# Editing a minibinder against cyclic pyranopterin monophosphate synthase

Target, cyclic pyranopterin monophosphate synthase: MSFTHLDGAGHARMVDVTEKQPTVRAATAAALVRCAPAVVAALRDGAVPKGDVLAVARIAGIQAAKRTPELLPLAHVIGVHGASVDLSITDDGVEITATVRTADRTGVEMEALTAASVAALTIVDMVKGMDKATAIENVRLIAKTGGKSGDWVRES

Starting binder, 67 residues: MTKVEKLLAFLYARFTAEEVRGILRRARKRGVSIEALAELHANNAGAFLRVLADALEDYVNDPNDDQ

The predicted pose of the binder on its target:
Amino acid sequence: MSFTHLDGAGHARMVDVTEKQPTVRAATAAALVRCAPAVVAALRDGAVPKGDVLAVARIAGIQAAKRTPELLPLAHVIGVHGASVDLSITDDGVEITATVRTADRTGVEMEALTAASVAALTIVDMVKGMDKATAIENVRLIAKTGGKSGDWVRES
Amino acid sequence: MTKVEKLLAFLYARFTAEEVRGILRRARKRGVSIEALAELHANNAGAFLRVLADALEDYVNDPNDDQ
Repeated sequence: MSFTHLDGAGHARMVDVTEKQPTVRAATAAALVRCAPAVVAALRDGAVPKGDVLAVARIAGIQAAKRTPELLPLAHVIGVHGASVDLSITDDGVEITATVRTADRTGVEMEALTAASVAALTIVDMVKGMDKATAIENVRLIAKTGGKSGDWVRES
Repeated sequence: MTKVEKLLAFLYARFTAEEVRGILRRARKRGVSIEALAELHANNAGAFLRVLADALEDYVNDPNDDQ
């Protein structure tokens, strides 16, 4: 078996992208955090004791995008030139959308997915005392733009 | 510890020195001095976290805007 992250001797390495030119690239990922009605009510009322749960999740997600190579050992170190994490409280929980932009030689799909995942994990951490059954669901890439492979958008 | 010292301890535990510098500059551009941010950190955790999230996002979107 051969992976793009292995050298000719079978040792792990980052894929060499030095011959590629930096281009503008973006990716959007989403996640859902399913919460019991009491947790949803507490989030809407700002009654969770640790301050603003959504603000903490934004901070965590943005930092996770920047630190993706620390979590995914073979991911390229790239400049994150834009990151946003948007959260919406619904009747069933929290919808999360993470968008990451770069001007670099590789895309930011994994940075967007990592941001959405860590934002979701942060919500779970902050509400776990209220409901252990809170669950992260449906982490997925929604869209990407740029690069030689072109644009992609998830079909419903 | 002073409120500013507590704020800085919080930030340096979670961010690099470059990030802290960038966060503080972007908060100031949004009208929140280091002293005002320290006051929020001490007394209004929700507002503090919202300012911090906005400043971090601004820093990430333009890390070299230190002109």

The site spans a helical stretch of the target from Ala55 to Arg67, nearby loop residues including Asp52, and strand residues His81 to Ser84 and Arg101. The binder faces it mainly with helix 4. All structures and binding outcomes here are computed predictions, not measurements. Each variant is made from and compared with the current lead, initially the starting binder.

## 1. F15L + E19W

Binder Phe15, in a loop, rests against target Gln63, while Glu19 in helix 2 forms salt bridges with target Lys66 and Arg67. What would you anticipate from F15L + E19W?

A large decline in predicted binding, with no reliable bound arrangement. Losing the ring, the charge pairing or both could be responsible.

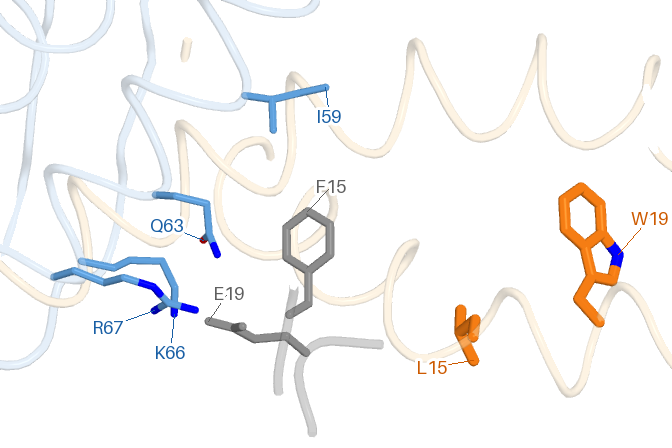
F15L + E19W laid onto the lead's pose, with old side chains gray, new ones orange, and target Ile59, Gln63, Lys66 and Arg67 blue. The close-ups each come from a single predicted structure, whose polar contacts are dashed; the discussion ignores those that don't recur across predictions.

## 2. R14H

Arg14, in binder helix 1, only grazes target Gln63 and Arg67. What is your call on R14H: keep, cut or indifferent?

Indifferent; predicted binding is about level, and the lead stays. His14 makes a backbone hydrogen bond to target Arg67, and binder Ala53 gains contact with target Ala55. Arginine's full positive charge appears dispensable.

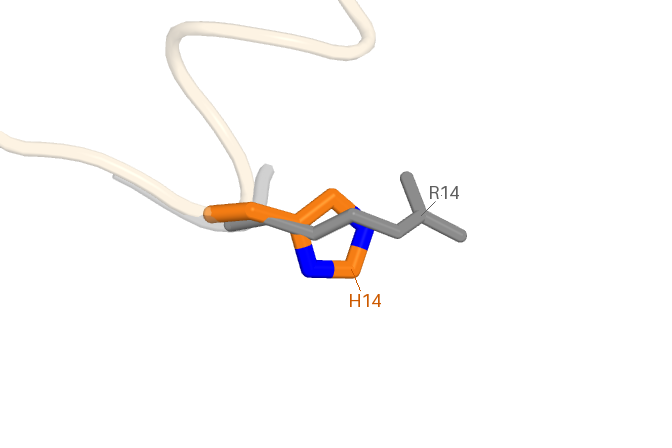
R14H, with no target residue close enough to draw.

## 3. R14L

R14L puts a hydrophobic side chain at the same lightly touching binder position. Does it weaken or strengthen the modelled association?

It weakens it in the prediction. Leu14 also makes the backbone hydrogen bond to target Arg67, so that contact does not explain the drop. This edge of the site may prefer a polar side chain.

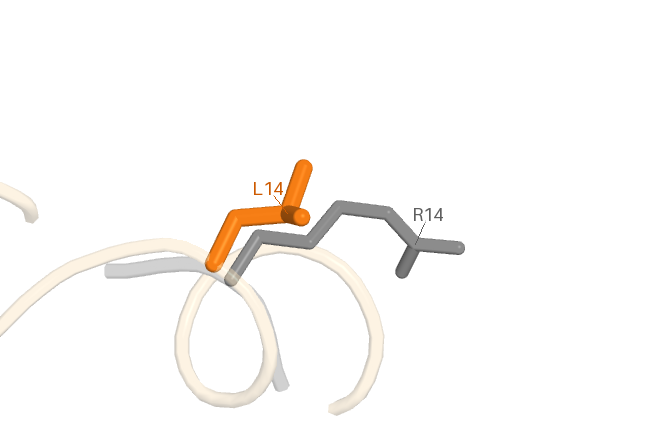
R14L, with no target residue near enough to show.

## 4. F15V

F15V shrinks the binder loop residue lying against target Gln63. Would it be expected to raise or lower binding relative to the current lead?

Lower it sharply, according to the prediction. No dependable pose emerges. Valine probably cannot fill the space the ring occupies, whether against the target or within the binder.

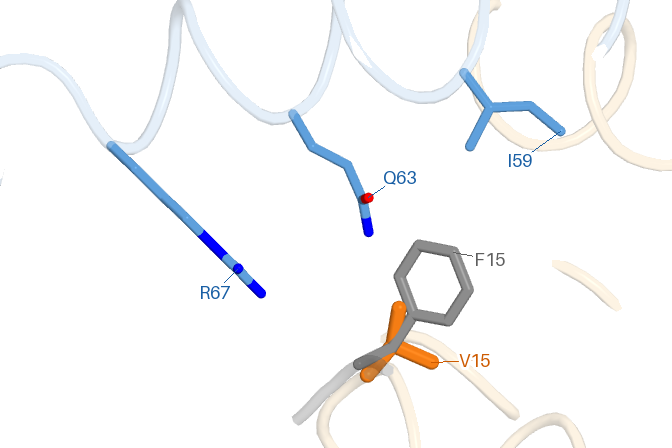
F15V beside target Ile59, Gln63 and Arg67.

## 5. L37F

Leu37, in binder helix 3, has no lasting contact with the target. Can you tell whether L37F improves or worsens predicted binding?

It worsens the predicted binding. Phe37 makes no steady contact either, so the interface offers no explanation. The larger ring might disturb how the binder's helices fit together.

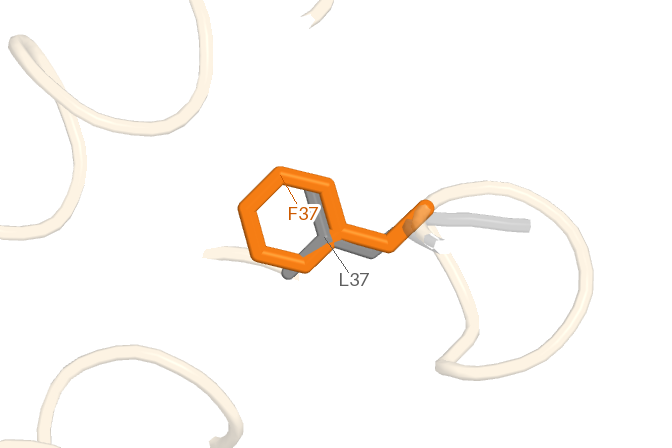
L37F, with no target residue within drawing range.

## 6. A53Y

Ala53, in binder helix 4, sits against target Arg58 and Ile59. Say we introduce A53Y: gain, loss or no real change?

A large predicted loss, and the binder has no convincing placement. Alanine's methyl group likely lets the helices approach closely, leaving too little room for tyrosine.

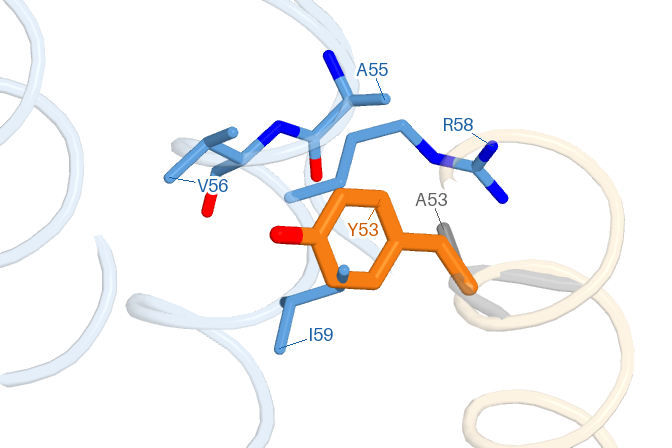
A53Y laid onto the lead's pose, near target Ala55, Val56, Arg58 and Ile59.

## 7. R14H + L56E

Binder Arg14 brushes target Gln63 and Arg67, while Leu56 in helix 4 nestles against target Ile59, Ile62 and Gln63. What outcome would you expect from R14H + L56E?

A steep decline in modelled binding, without a trustworthy pose. R14H alone is roughly neutral, which points to L56E. Burying a carboxylate against isoleucines would strip away its water without supplying a compensating partner.

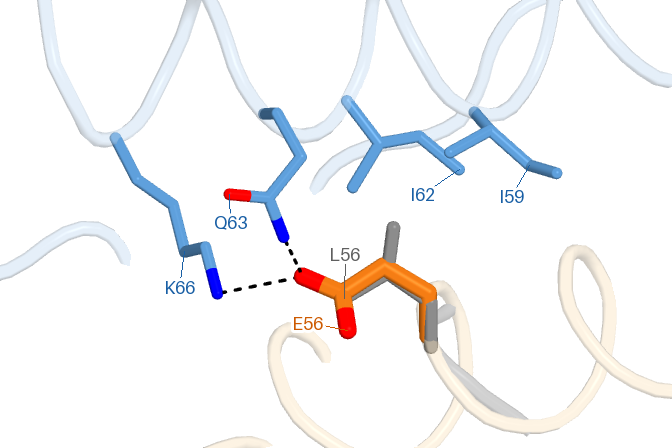
L56E among target Ile59, Ile62, Gln63 and Lys66.

## 8. L49Q + L56Q

On binder helix 4, Leu49 touches target Val56, and Leu56 meets target Ile59, Ile62 and Gln63. Keep, cut or indifferent for L49Q + L56Q?

Cut; predicted binding is far worse, and the pose is uncertain. Polar amides probably suit this hydrophobic surface poorly, though neither edit can be blamed separately.

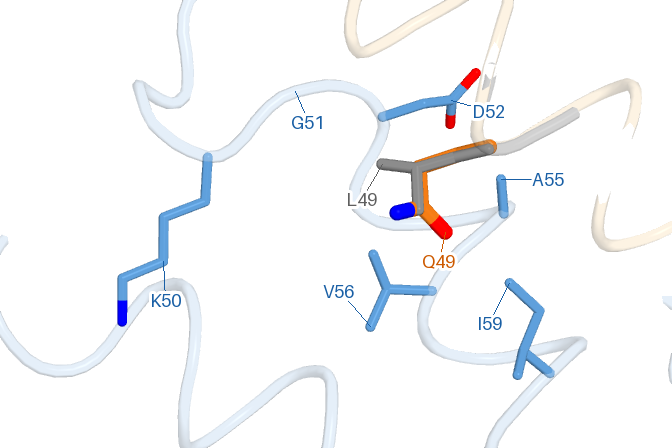
L49Q laid onto the lead's pose, near target Gly51, Asp52, Val56 and Ile59.

## 9. F15L

F15L alone replaces the binder ring against target Gln63 and leaves binder Glu19 intact. Does this variant weaken or strengthen the association?

It greatly weakens the predicted association, leaving no reliable pose. F15L is therefore damaging even without E19W. Since valine and leucine both fail, the ring's size or flat shape seems to matter beyond its hydrophobicity.

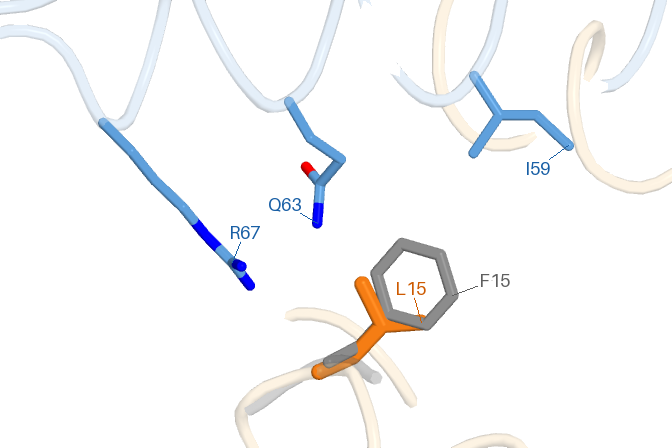
F15L beside target Ile59, Gln63 and Arg67.

## 10. T16V + Y59L

Binder loop residue Thr16 has no steady target contact, and Tyr59 in binder helix 4 just skims target Lys66. Should T16V + Y59L raise or lower binding?

The prediction lowers it greatly, and no credible complex emerges. The sparse original contacts do not explain this. Either edit might unsettle the binder's own structure, as each removes a hydroxyl and one also removes a ring.

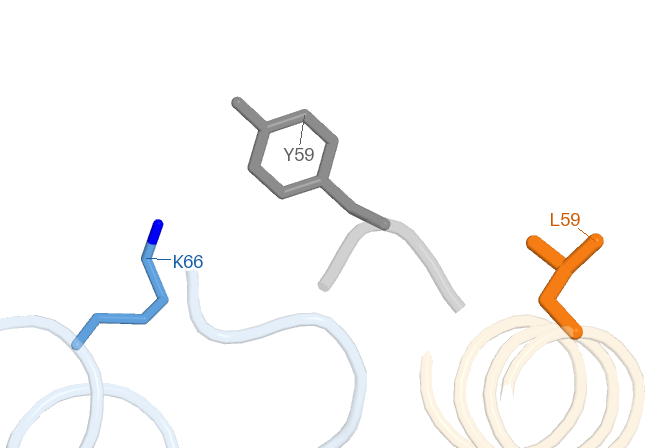
Y59L laid onto the lead's pose, near target Lys66.

## 11. R14N

R14N places a small polar amide where binder Arg14 grazes target Gln63 and Arg67. Does it improve or worsen binding?

Neither; the prediction looks neutral, and the lead is unchanged. Asn14 makes the same backbone hydrogen bond to target Arg67 as histidine and leucine. Only leucine fares worse, consistent with a preference for polarity.

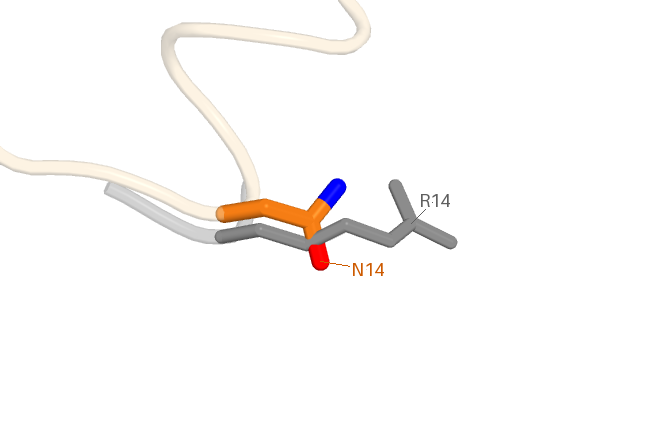
R14N, with no target residue close enough to appear.

## 12. K6E + L56F

Lys6, in binder helix 1, has no persistent target contact, while binder Leu56 lies against target Ile59, Ile62 and Gln63. Suppose we make K6E + L56F: gain, loss or no real change?

A predicted gain, and both edits enter the current lead. Phe56 keeps leucine's partners, and Glu6 makes no steady contact. Binder Arg14 gains a backbone hydrogen bond to target Gln63, while binder Phe15 and Ala53 gain packing against target Ile59 and Ala55, respectively. The ring plausibly fills the hydrophobic patch better, but its contribution is not separated from that of K6E.

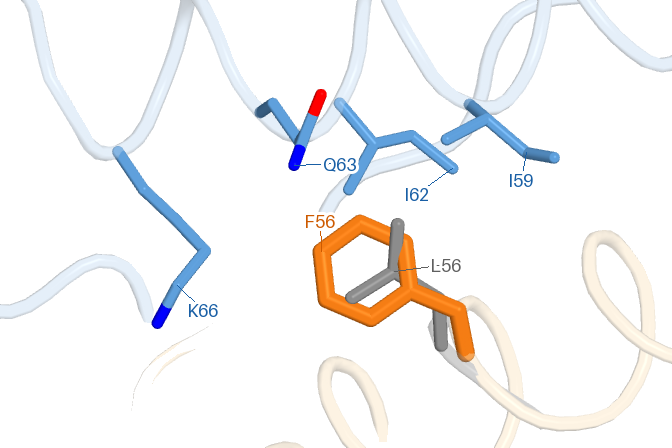
L56F among target Ile59, Ile62, Gln63 and Lys66.

## 13. F56I

Binder Phe56 now spans target Ile59, Ile62 and Gln63. If you tried F56I, what would you anticipate?

A large decline in computed binding. Ile56 reaches only target Ile59. Binder Arg14 loses its backbone hydrogen bond to target Gln63, Phe15 its packing against target Ile59, and Asn61 a hydrogen bond to target Arg101. Isoleucine, which branches near the backbone, seems unable to span the patch as leucine and phenylalanine do.

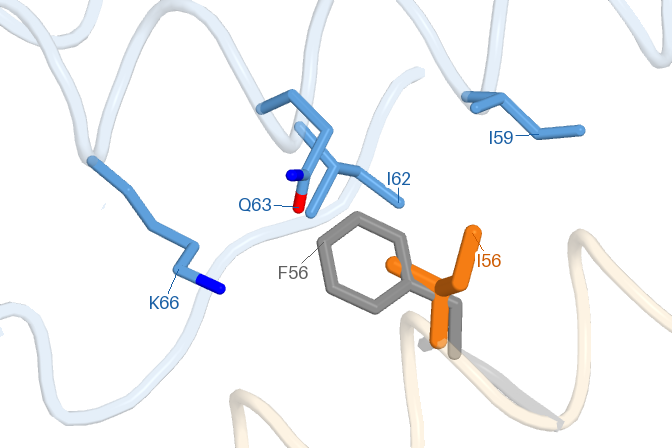
F56I among target Ile59, Ile62, Gln63 and Lys66.

## 14. V60D

Val60, in binder helix 4, rests on target Ile62, Gly82 and Ala83. What is your verdict on V60D: keep, cut or indifferent?

Cut; modelled binding is far worse. Asp60 still touches target Ile62 and Gly82, and adds a salt bridge to Lys66 and a hydrogen bond to the Ala83 backbone. Binder Asn61 loses its bond to target Arg101. The cost of partly burying a charge probably outweighs the new polar contacts.

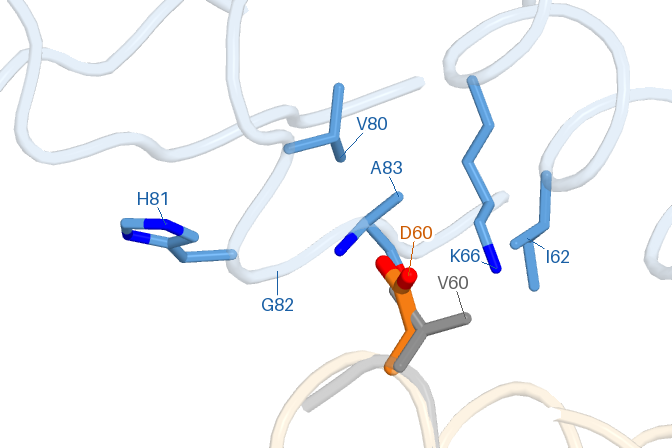
V60D near target Ile62, Lys66, Gly82 and Ala83.

## 15. K3P

Lys3, early in binder helix 1, has no regular target partner. Does K3P weaken or strengthen the association?

It does neither in the prediction, and is not carried forward. Pro3 makes no steady contact, and binder Val60 loses its packing against target Ala83. Proline often fits a helix's first turn, which may explain the tolerance.

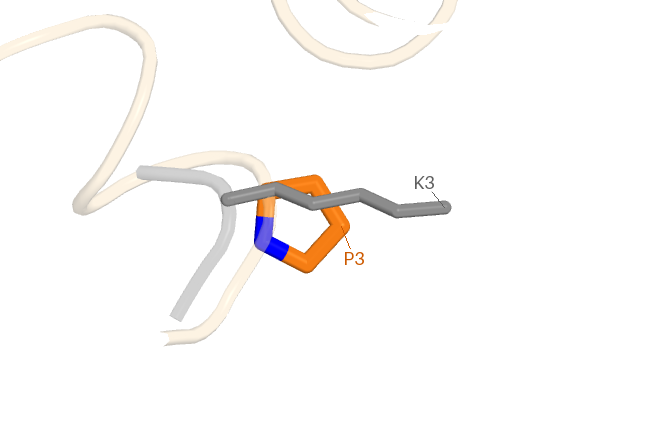
K3P, with no target residue near enough to draw.

## 16. R26H

Arg26, in binder helix 2, makes no sustained target contact. Relative to the current lead, would R26H be expected to raise or lower binding?

It is predicted to raise it, and R26H joins the lead. His26 has no steady target contact either, so the contacts leave this gain unexplained.

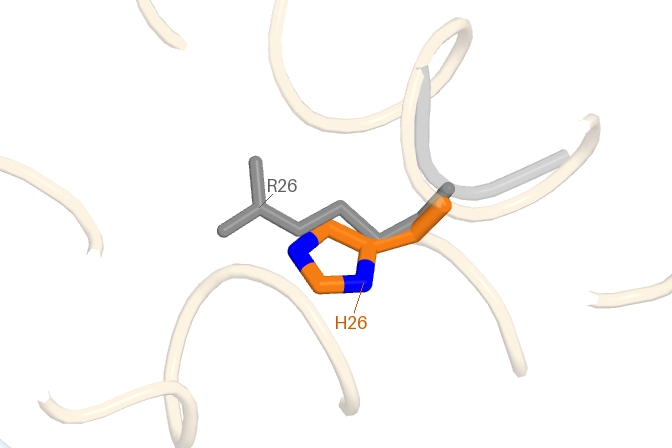
R26H, with no target residue within drawing range.

## 17. L49F

Leu49, in binder helix 4, touches target Gly51 and Val56. Can you tell whether L49F improves or worsens binding?

It improves predicted binding and is carried forward. Phe49 keeps the contact with target Val56 but drops Gly51. A broader hydrophobic face may cover the valine better, though the contacts alone do not establish this.

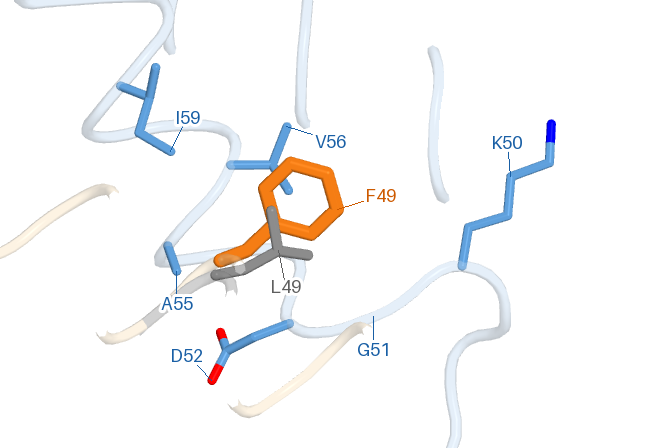
L49F near target Gly51, Asp52, Val56 and Ile59.

## What this target wants from a binder

The best design carries K6E + R26H + L49F + L56F. Its predicted binding is far better than the starting binder's, and its interface is modelled with confidence.

Final sequence: MTKVEELLAFLYARFTAEEVRGILRHARKRGVSIEALAELHANNAGAFFRVLADAFEDYVNDPNDDQ

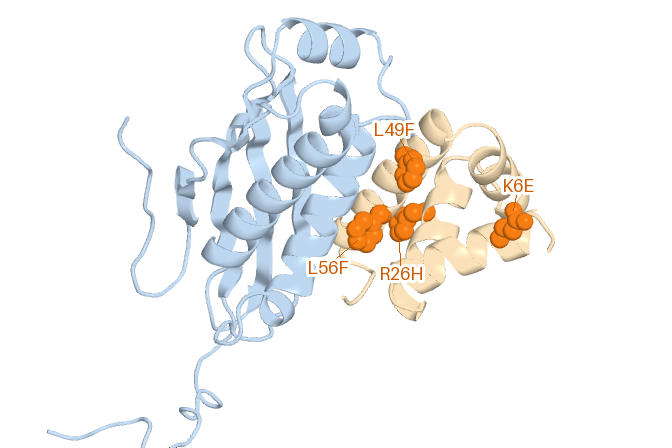
The whole final complex, with the target pale blue, the binder pale orange, and side chains that differ from the start as orange spheres.

The predictions favor a hydrophobic face on binder helix 4. Phe49 covers target Val56, Leu52 meets target Ile59, and a small Ala53 fits against target Ala55, Arg58 and Ile59. Binder Phe56 spans target Ile59, Ile62, Gln63 and Lys66, while nonpolar Val60 reaches target Ile62, Gly82 and Ala83. Alongside this helix, the predictions favor aromatic Phe15 and a polar residue at binder position 14.

Polar contacts surround this core. Binder Glu19 pairs with target Lys66, Arg50 with target Asp52, and Asp54 and Glu57 with target Arg58. Binder Asn61 hydrogen-bonds to target Arg101 and the Ala83 backbone. No variant tests these binder residues individually.

The predictions disfavor bulk at binder position 53, smaller aliphatic residues at 15, isoleucine at 56 and aspartate at 60. The paired edits also suggest avoiding charged or polar side chains in the middle of the hydrophobic face.